# Edits to a nanobody designed against a bacterial MPN domain-containing protein

Target, a bacterial MPN domain-containing protein: MSLVWISESVMRELCTEADRAYPLETGGVLAGYVADNGEPVVRAVVGPGPEAVHNRHRFTPDHAWQCRQLDILFSESSGASTYVGDWHTHPDGLPQMSWLDRRTLRSIARHRDAGVARPLMLIGGGSIGEWDWVGHRYRGARLFGLLSESDEVETRTF

Starting nanobody (the binder), numbered sequentially along the chain: QVQLVESGGGLVQAGGSLRLSCAASGSISDDTVLGWYRQAPGKQRELVAVIDSDGDTNYADSVEGRSTISSDNAKNTVYLQLSSLKPEDTAVYYCNAYNIGFFFYEGNYDYWGQGTQVTVSS

Backbone model:
């Protein structure tokens, strides 16, 4: 089982934004790198952006704003922090992949510009002050649907 | 922009069947999920069924085994076949076209039809 490393500051930012948007969905992107052992290291988080649309069961990010934030992160880190995945919340729900989440992760993995064969989806389930965060990582298409396209991964803070 | 028009609703006796249609106008991307939702009086809108461009489907537990979602790409139409209908299936049924939102995708959208009434009598 592989691990995902998430800085304590990223975890605080995730919880802060999740609390702010509750009971509506929110989300964004995760930035960092993939270590030599294949484990993602998340060092920064980009939120939804000011033009995002938040609903109880849906979330549409402010794409242009998110691109600008990722460009800033890339420059400030001298190219060390790049896209590693997406994150979002399930208010009053579980941090498990819905059908739509699985479809989304597949789309990310197929996307040429992502450059990430095994993208991360980090999902927070719960309510204000009580978020449970679970990572899910794309495994690949499964022949005849016998195994999941993604794996639940253990998250650790640093 | 996508416009969605539902049809096929009406009054049906319990145990009966009904086929709902949703005609879509405008461009639909390969990352679009088409679906049917329903809202009964005094209740929140809930998922019934969805279908993606790969043909993968998902059904709410309450209708699994009694519903089939399908699409006809030549006609830009999505269908919901309902069978073994129960009075609790009474609701306004809405067609939805949702473009999956993630960082690398531009042009996110979430369009809804006007709804079609389904009434199941006992």
């Amino acid at each position: 089982m592989s691990l995902v490393w998430i800085s304590e500051s990223v975890m605080r930012e995730l919880c802060t934004e999740a609390d702010r948007a509750y009971p509506l969905e929110t989300g964004g992107v995760l930035a960092g790198y993939v270590a030599d052992n294949g484990e993602p290291v998340v060092r920064a988080v980009v939120g939804p952006g000011p033009e995002a649309v938040h609903n109880r069961h849906r979330f549409t990010p402010d794409h242009a704003w998110q691109c600008r934030q990722l460009d800033i992160l890339f420059s400030e880190s001298s190219g060390a922090s790049t896209y590693v995945g997406d994150w979002h919340t399930h208010p009053d729900g579980l941090p498990q992949m819905s059908w739509l989440d699985r479809r989304t992760l597949r789309s990310i993995a197929r996307h040429r510009d992502a450059g990430v064969a095994r993208p991360l989806m980090l999902i927070g389930g719960g309510s204000i002050g009580e978020w449970d965060w679970v990572g899910h990582r794309y495994r690949g298409a499964r022949l005849f649907g016998l195994l999941s396209e993604s794996d639940e991964v253990e998250t650790r803070t640093f | 922009q996508v416009q969605l028009v539902e049809s096929g609703g009406g009054l049906v006796q319990a145990g009966g069947s009904l086929r709902l249609s949703c005609a879509a106008s405008g461009s639909i991307s390969d990352d679009t999920v088409l679906g049917w939702y329903r809202q009964a009086p005094g209740k929140q809108r809930e998922l019934v069924a969805v279908i993606d461009s790969d043909g993968d489907t998902n059904y709410a537990d309450s209708v699994e085994g009694r519903s089939t979602i399908s699409s006809d790409n030549a006609k830009n139409t999505v269908y919901l076949q309902l069978s073994s209908l129960k009075p609790e299936d009474t609701a306004v049924y809405y067609c939805n076209a949702y473009n999956i939102g993630f960082f690398f995708y531009e042009g996110n959208y979430d369009y809804w039809g006007q709804g079609t009434q389904v009434t199941v009598s006992s």

All structures and binding effects were evaluated in silico and are predictions, not measurements.

## 1. N99A + G101N

Neither N99 nor G101, in the binder's CDR3, had a steady target contact. The predicted binding outlook for the pair was positive, and it became the incumbent. A99 made no lasting contact either, but N101 hydrogen-bonded to the backbone of target F59 and rested against P61, probably giving the loop an extra anchor. Binder T57 also gained a backbone hydrogen bond to target W99.

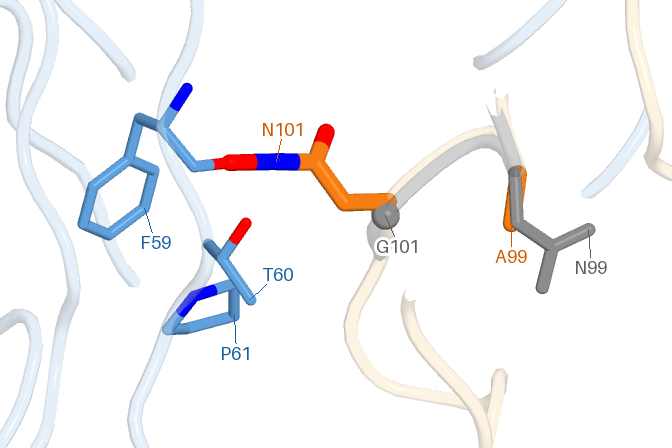
G101N and N99A near target F59, T60 and P61, with old side chains gray, new ones orange and target residues blue. In every panel, a dashed line is a polar contact in that particular model; the text counts only contacts that most of the models share.

## 2. F103R + D110E

In CDR3, F103 filled a largely hydrophobic pocket formed by target V29, H63, Q66, C67, L70 and Y83, while D110 paired with target R58. The variant was predicted to be a worse binder and was dropped. E110 preserved the salt bridge. R103 reached target D86 but packed only against Y83, suggesting that a new ion pair could not repay emptying the pocket.

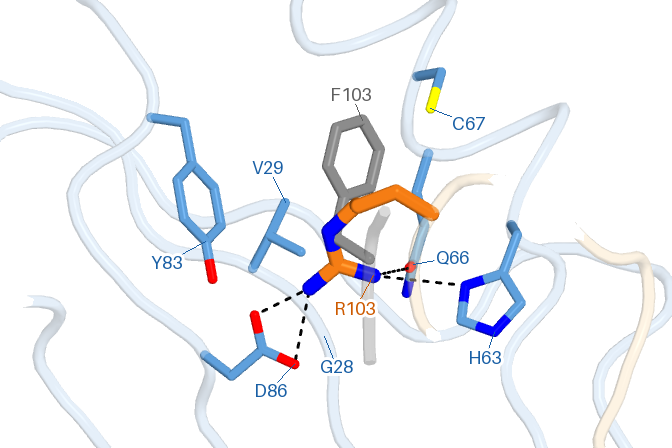
F103R with target V29, H63, Q66, C67, Y83 and D86.

## 3. D56N + N58K

CDR2 residue D56 formed a salt bridge with target R106, and N58 lay against target W99. With these edits, the target was expected to find the binder a much looser partner. K58 still met W99, but N56 lost the bridge. Removing an acid and adding a base probably both clashed with this arginine-rich surface.

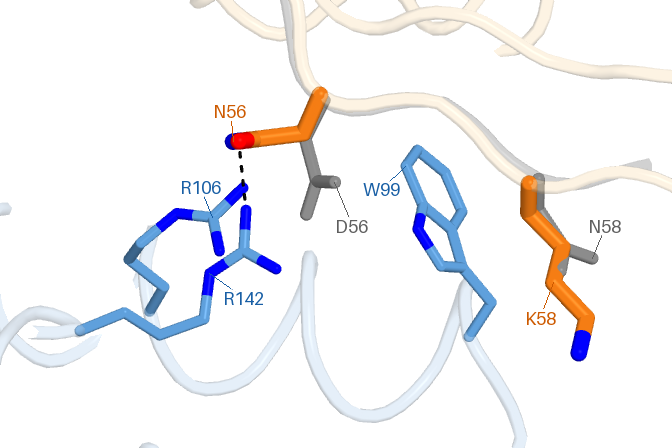
D56N and N58K with target W99, R106 and R142.

## 4. T57K + I100K

T57 in CDR2 bonded through its backbone to target W99, and I100 in CDR3 packed against target R103 and T104. The computed outlook was negative. K57 only grazed W99. K100 kept T104 and paired with target D101 but left R103, whose positive charge may have made it a poor neighbor for lysine.

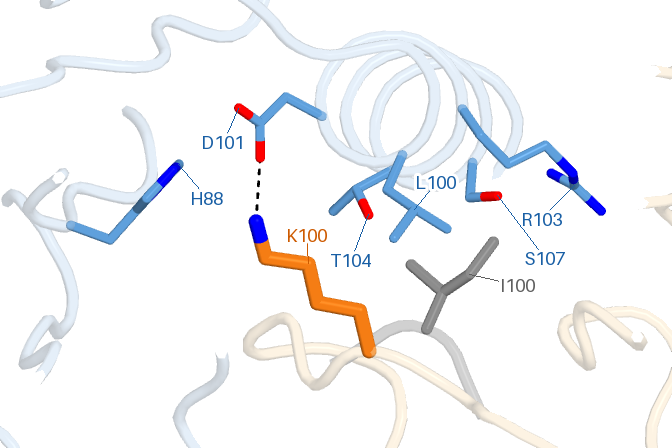
I100K with target L100, D101, R103 and T104.

## 5. D31R + V50A

D31 in CDR1 made a salt bridge to target R103 and a hydrogen bond to S107; V50 in CDR2 touched target W99. The model marked this variant as a poorer binder. A50 still reached W99, but R31 found no stable partner, and binder D30 lost its backbone bond to R103. Charge reversal beside an arginine was a plausible cause.

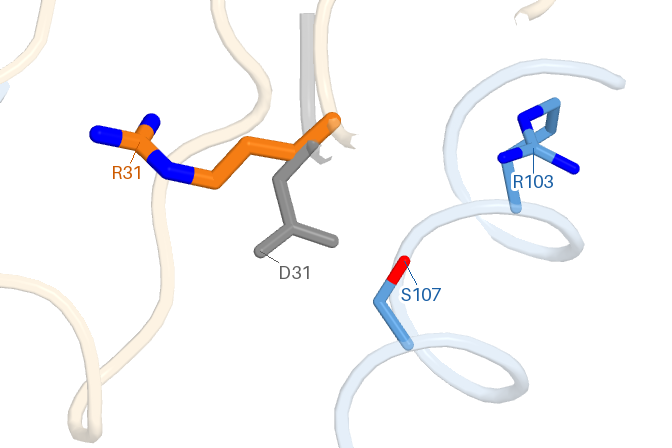
D31R with target R103 and S107.

## 6. D54G + N101M

D54 in CDR2 bridged target R106 and R110, and N101 in CDR3 contacted target F59 and P61. Introducing the edits was predicted to loosen the complex. M101 retained P61 but lost the hydrogen bond to F59. G54 lost both salt bridges, and binder D52 and D56 also released R106, suggesting that the CDR2 aspartates worked as a cluster.

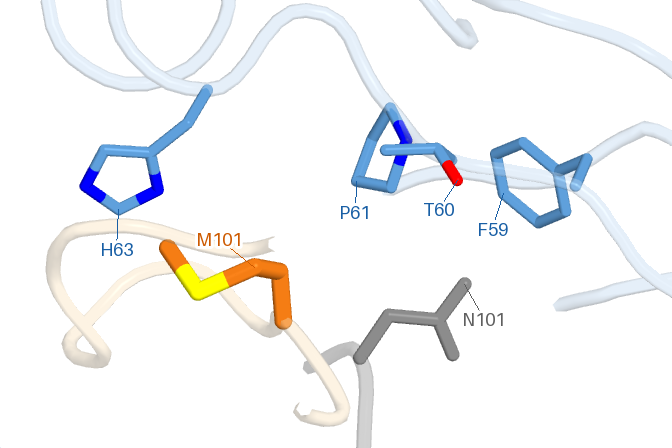
N101M with target F59, T60, P61 and H63.

## 7. F104L + D110M

In CDR3, F104 packed against target Y83, H111, D113 and A114, with a backbone bond to H111; D110 paired with target R58. The predicted outlook was strongly negative. L104 held only A114, and neutral M110 hardly reached R58. Either the lost packing and backbone bond or the lost ion pair could have been responsible.

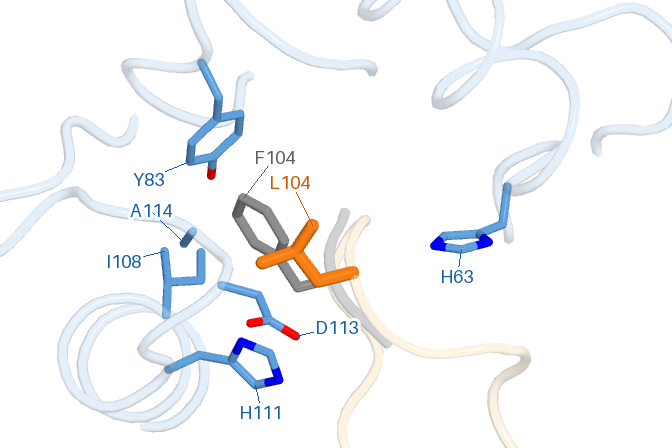
F104L with target Y83, H111, D113 and A114.

## 8. Y98F + Y105N

In CDR3, Y98 lay against target R58 and L100, while Y105 had no persistent contact. The variant was modelled as a better binder and became the incumbent. F98 kept L100, though not steadily R58, and N105 remained unengaged. The contacts did not explain the gain.

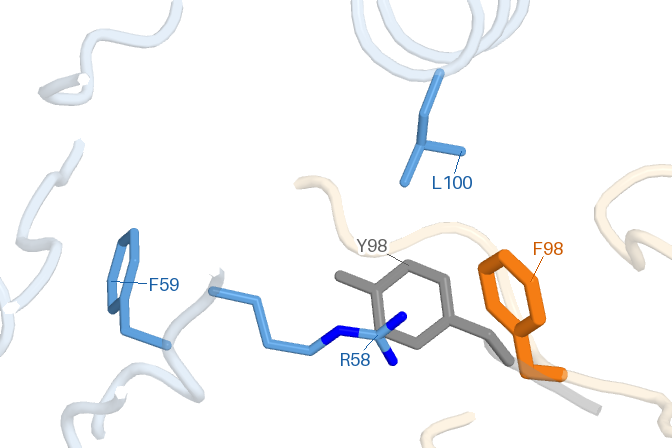
Y98F with target R58, F59 and L100.

## 9. V50Y + S53W

In CDR2, V50 touched target W99, and S53 now hydrogen-bonded to target R103. The target was predicted to hold this variant less tightly, so the incumbent stayed. Y50 found no partner beyond W99, and W53 had no steady contact. The added bulk apparently offered nothing to replace the serine's bond.

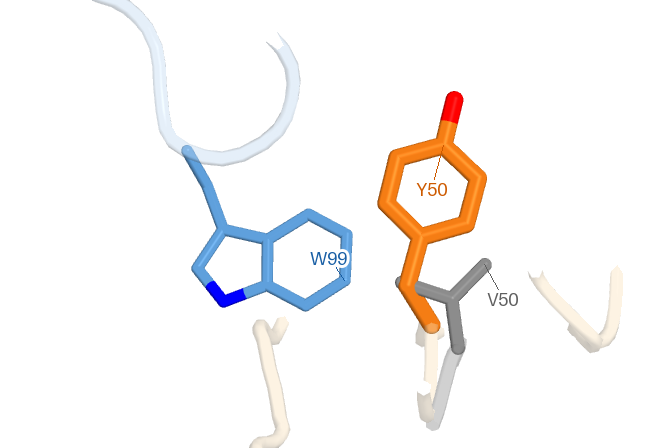
V50Y with target W99.

## 10. D30E + F102T

D30 in CDR1 bonded through its backbone to target R103; F102 in CDR3 covered target T104, S107, I108 and H111. The computed outlook was unfavorable. E30 kept the backbone bond, but T102 touched only I108, and binder S53 and N101 lost their hydrogen bonds. Threonine was probably too small to cover this helical face.

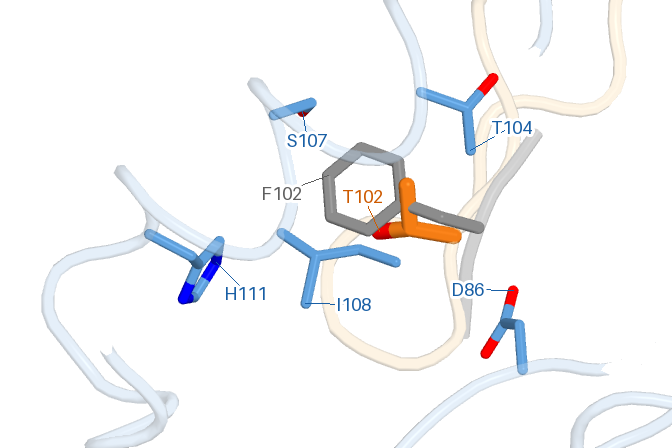
F102T with target T104, S107, I108 and H111.

## 11. F103L + F104S

In CDR3, F103 occupied the target's V29/C67/L70 pocket, and F104 the adjacent Y83/H111/A114 patch. The variant was predicted to bind better and became the incumbent.

The pose shifted. L103 took over the patch, packing against target Y83, I108, H111, A114 and V116 and bonding to H111 through its backbone. Binder F102 moved into the pocket, S104 made a backbone bond to target H63, and N101 exchanged target F59 for S107 and I108. Both hydrophobic sites thus stayed filled, probably with a better fit.

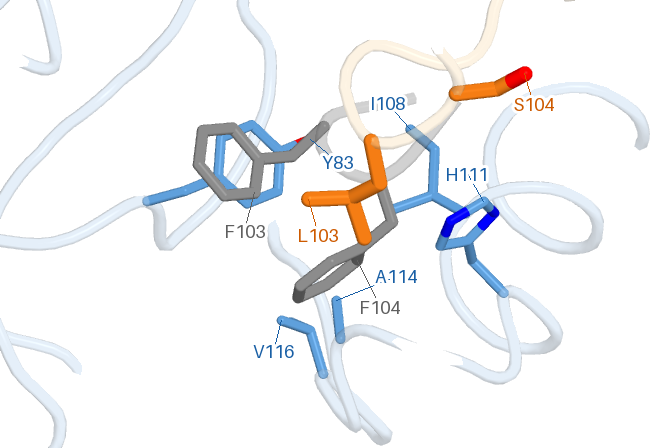
F103L and F104S with target Y83, I108, H111, A114 and V116, the old binder laid onto the new pose.

## 12. D54Q + F98V

D54 in CDR2 paired with target R106 and R110, and F98 in CDR3 now met both target R58 and L100. The edits were expected to make the binder a far looser partner and were dropped. Q54 lost both bridges, V98 scarcely reached R58, and binder D30, D31 and S53 lost hydrogen bonds. Missing charge and a shorter hydrophobic side chain probably both contributed.

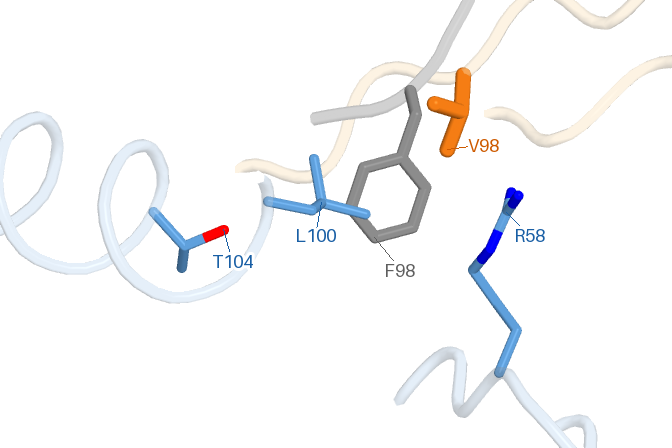
F98V with target R58, L100 and T104.

## 13. S53F + L103Y

S53 in CDR2 hydrogen-bonded to target R103, and L103 in CDR3 filled the target's Y83/H111/A114 patch. The predicted outlook was negative. F53 lost the bond, as tryptophan had. Y103 added target D113 but gave up V116 and the backbone bond to H111, suggesting that the larger ring seated the loop less well.

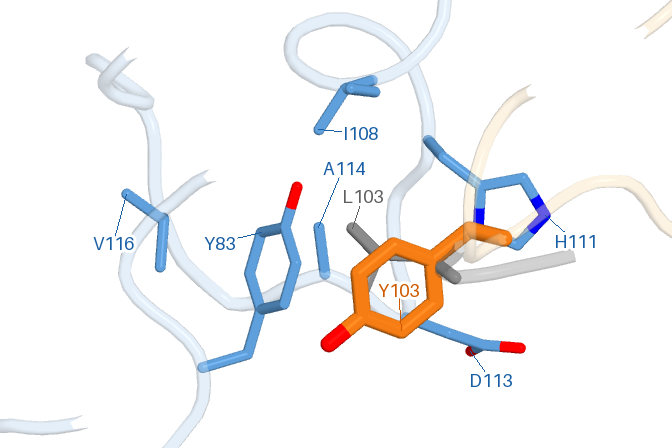
L103Y with target Y83, I108, H111, D113, A114 and V116.

## 14. T57I + L103I

T57 in CDR2 now only brushed target W99, while the contacts of L103 in CDR3 included target I108, H111 and V116. The model indicated a much worse binder. I57 remained peripheral, but I103 lost I108, V116 and the backbone bond to H111. Branching closer to the backbone probably spoiled the fit despite the unchanged size.

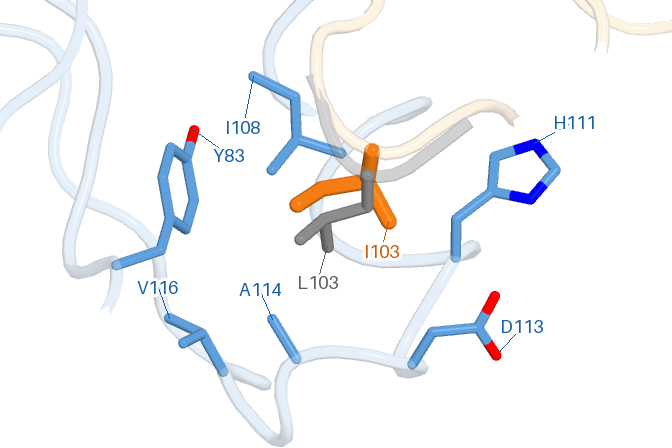
L103I with target Y83, I108, H111, A114 and V116.

## 15. N101R + F102Y

In CDR3, N101 bonded to the backbone of target S107 and touched I108, while F102 filled the target's V29/C67/L70 pocket. The target was predicted to grip this variant far more loosely. R101 made only glancing contacts. Y102 left the pocket's hydrophobic residues, hydrogen-bonding to target D86 and packing toward T104 and I108. Its hydroxyl may have been unsuited to burial in the pocket.

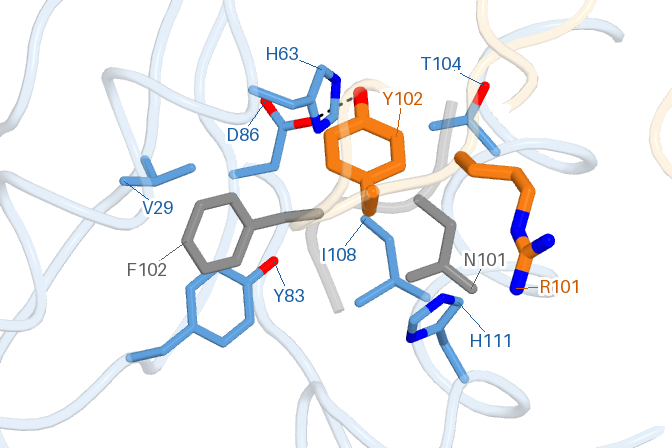
F102Y and N101R with target V29, H63, Y83, D86, T104, I108 and H111.

## 16. D31G + F98Y

D31 in CDR1 hydrogen-bonded to and packed against target S107; F98 in CDR3 met target R58 and L100. The computed outlook was about neutral, and the incumbent was retained. Y98 kept both contacts. G31 hardly touched S107, though binder N101 gained a bond there. Unless the effects cancelled, neither the aspartate nor the absence of the hydroxyl mattered much.

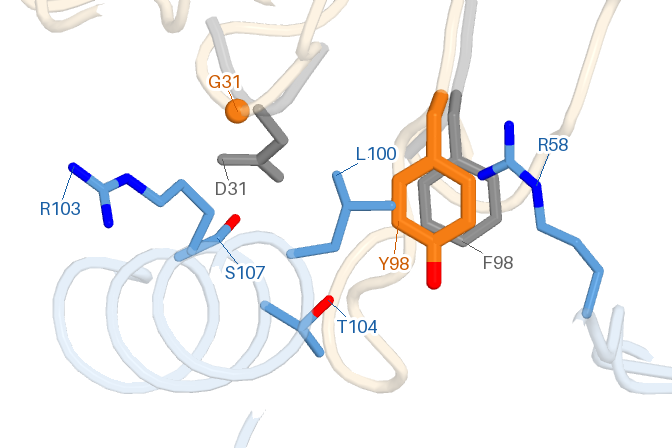
F98Y and D31G with target R58, L100, R103, T104 and S107.

## 17. D31N + N101P

D31 in CDR1 and N101 in CDR3 both hydrogen-bonded to target S107. The variant was predicted to be a substantially worse binder. Both bonds disappeared, as did those from binder S53 to target R103 and binder N96 to target R58. Since position 31 had tolerated glycine, the likelier cause was proline, which restricts the backbone and cannot donate a hydrogen bond.

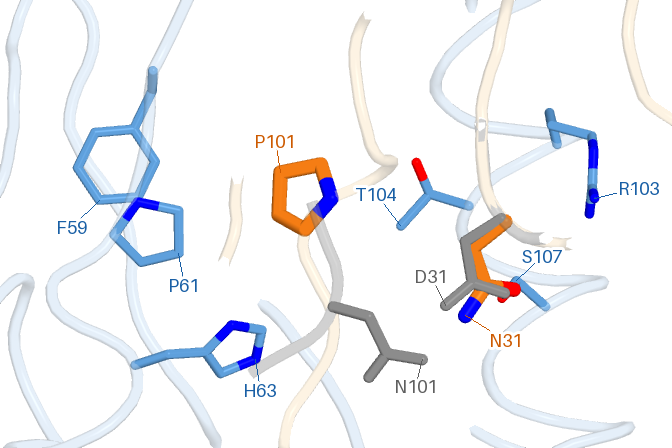
N101P and D31N with target H63, R103 and S107, the old binder laid onto the new pose.

## 18. D31P + N108Y

D31 in CDR1 engaged target S107, and N108 in CDR3 hydrogen-bonded to target H63. With these edits, a much looser complex was expected. Y108 packed against target P61 and H63 without that bond. P31 lost contact, and binder D30 and S53 released target R103. Proline may have distorted CDR1, but its effect could not be separated from the tyrosine's.

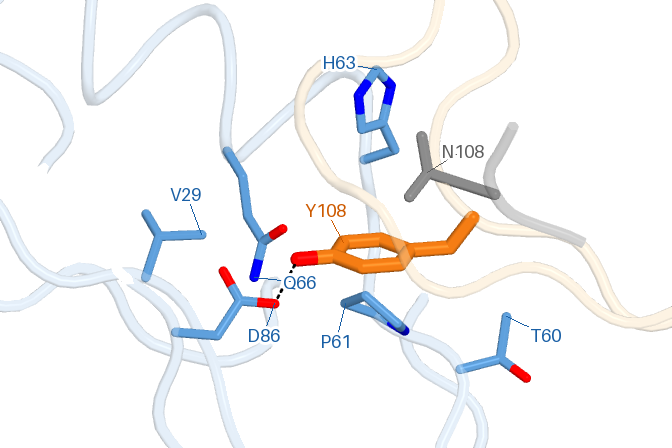
N108Y with target T60, P61, H63 and Q66.

## Final design and target preferences

The best design came from trial 11 and carried Y98F + N99A + G101N + F103L + F104S + Y105N. It was predicted to bind far better than the start, with a confidently modelled interface.

Final sequence: QVQLVESGGGLVQAGGSLRLSCAASGSISDDTVLGWYRQAPGKQRELVAVIDSDGDTNYADSVEGRSTISSDNAKNTVYLQLSSLKPEDTAVYYCNAFAINFLSNEGNYDYWGQGTQVTVSS

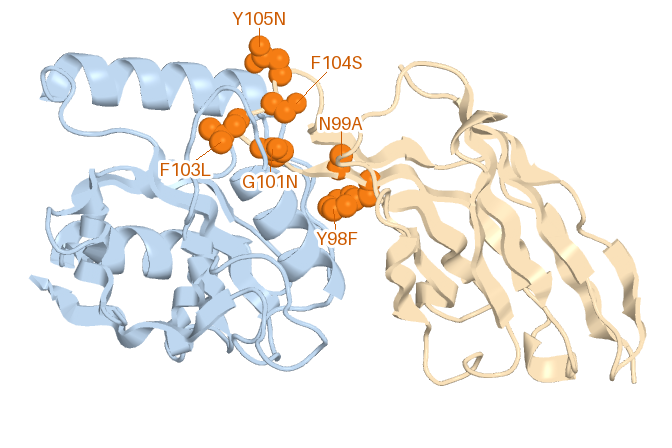
The final complex, with the target pale blue, the binder pale orange and side chains differing from the start as orange spheres.

Although paired edits left individual contributions uncertain, the predictions favored two hydrophobic anchors in CDR3: phenylalanine (binder F102) in the target's V29/C67/L70 pocket and leucine (binder L103) on its Y83/I108/H111/A114/V116 patch. They also favored an aromatic at binder position 98 against target R58 and L100, and small hydrogen-bonding side chains at 53, 101 and 108.

Around target R103, R106 and R110, they favored the binder's acidic cluster of D52, D54 and D56, with another acid at binder position 110 facing target R58. Variants fared worse when they neutralized these acids, added positive charge near the arginines, put aromatics at 53 or proline at 31 or 101, or replaced either final anchor with even a close relative.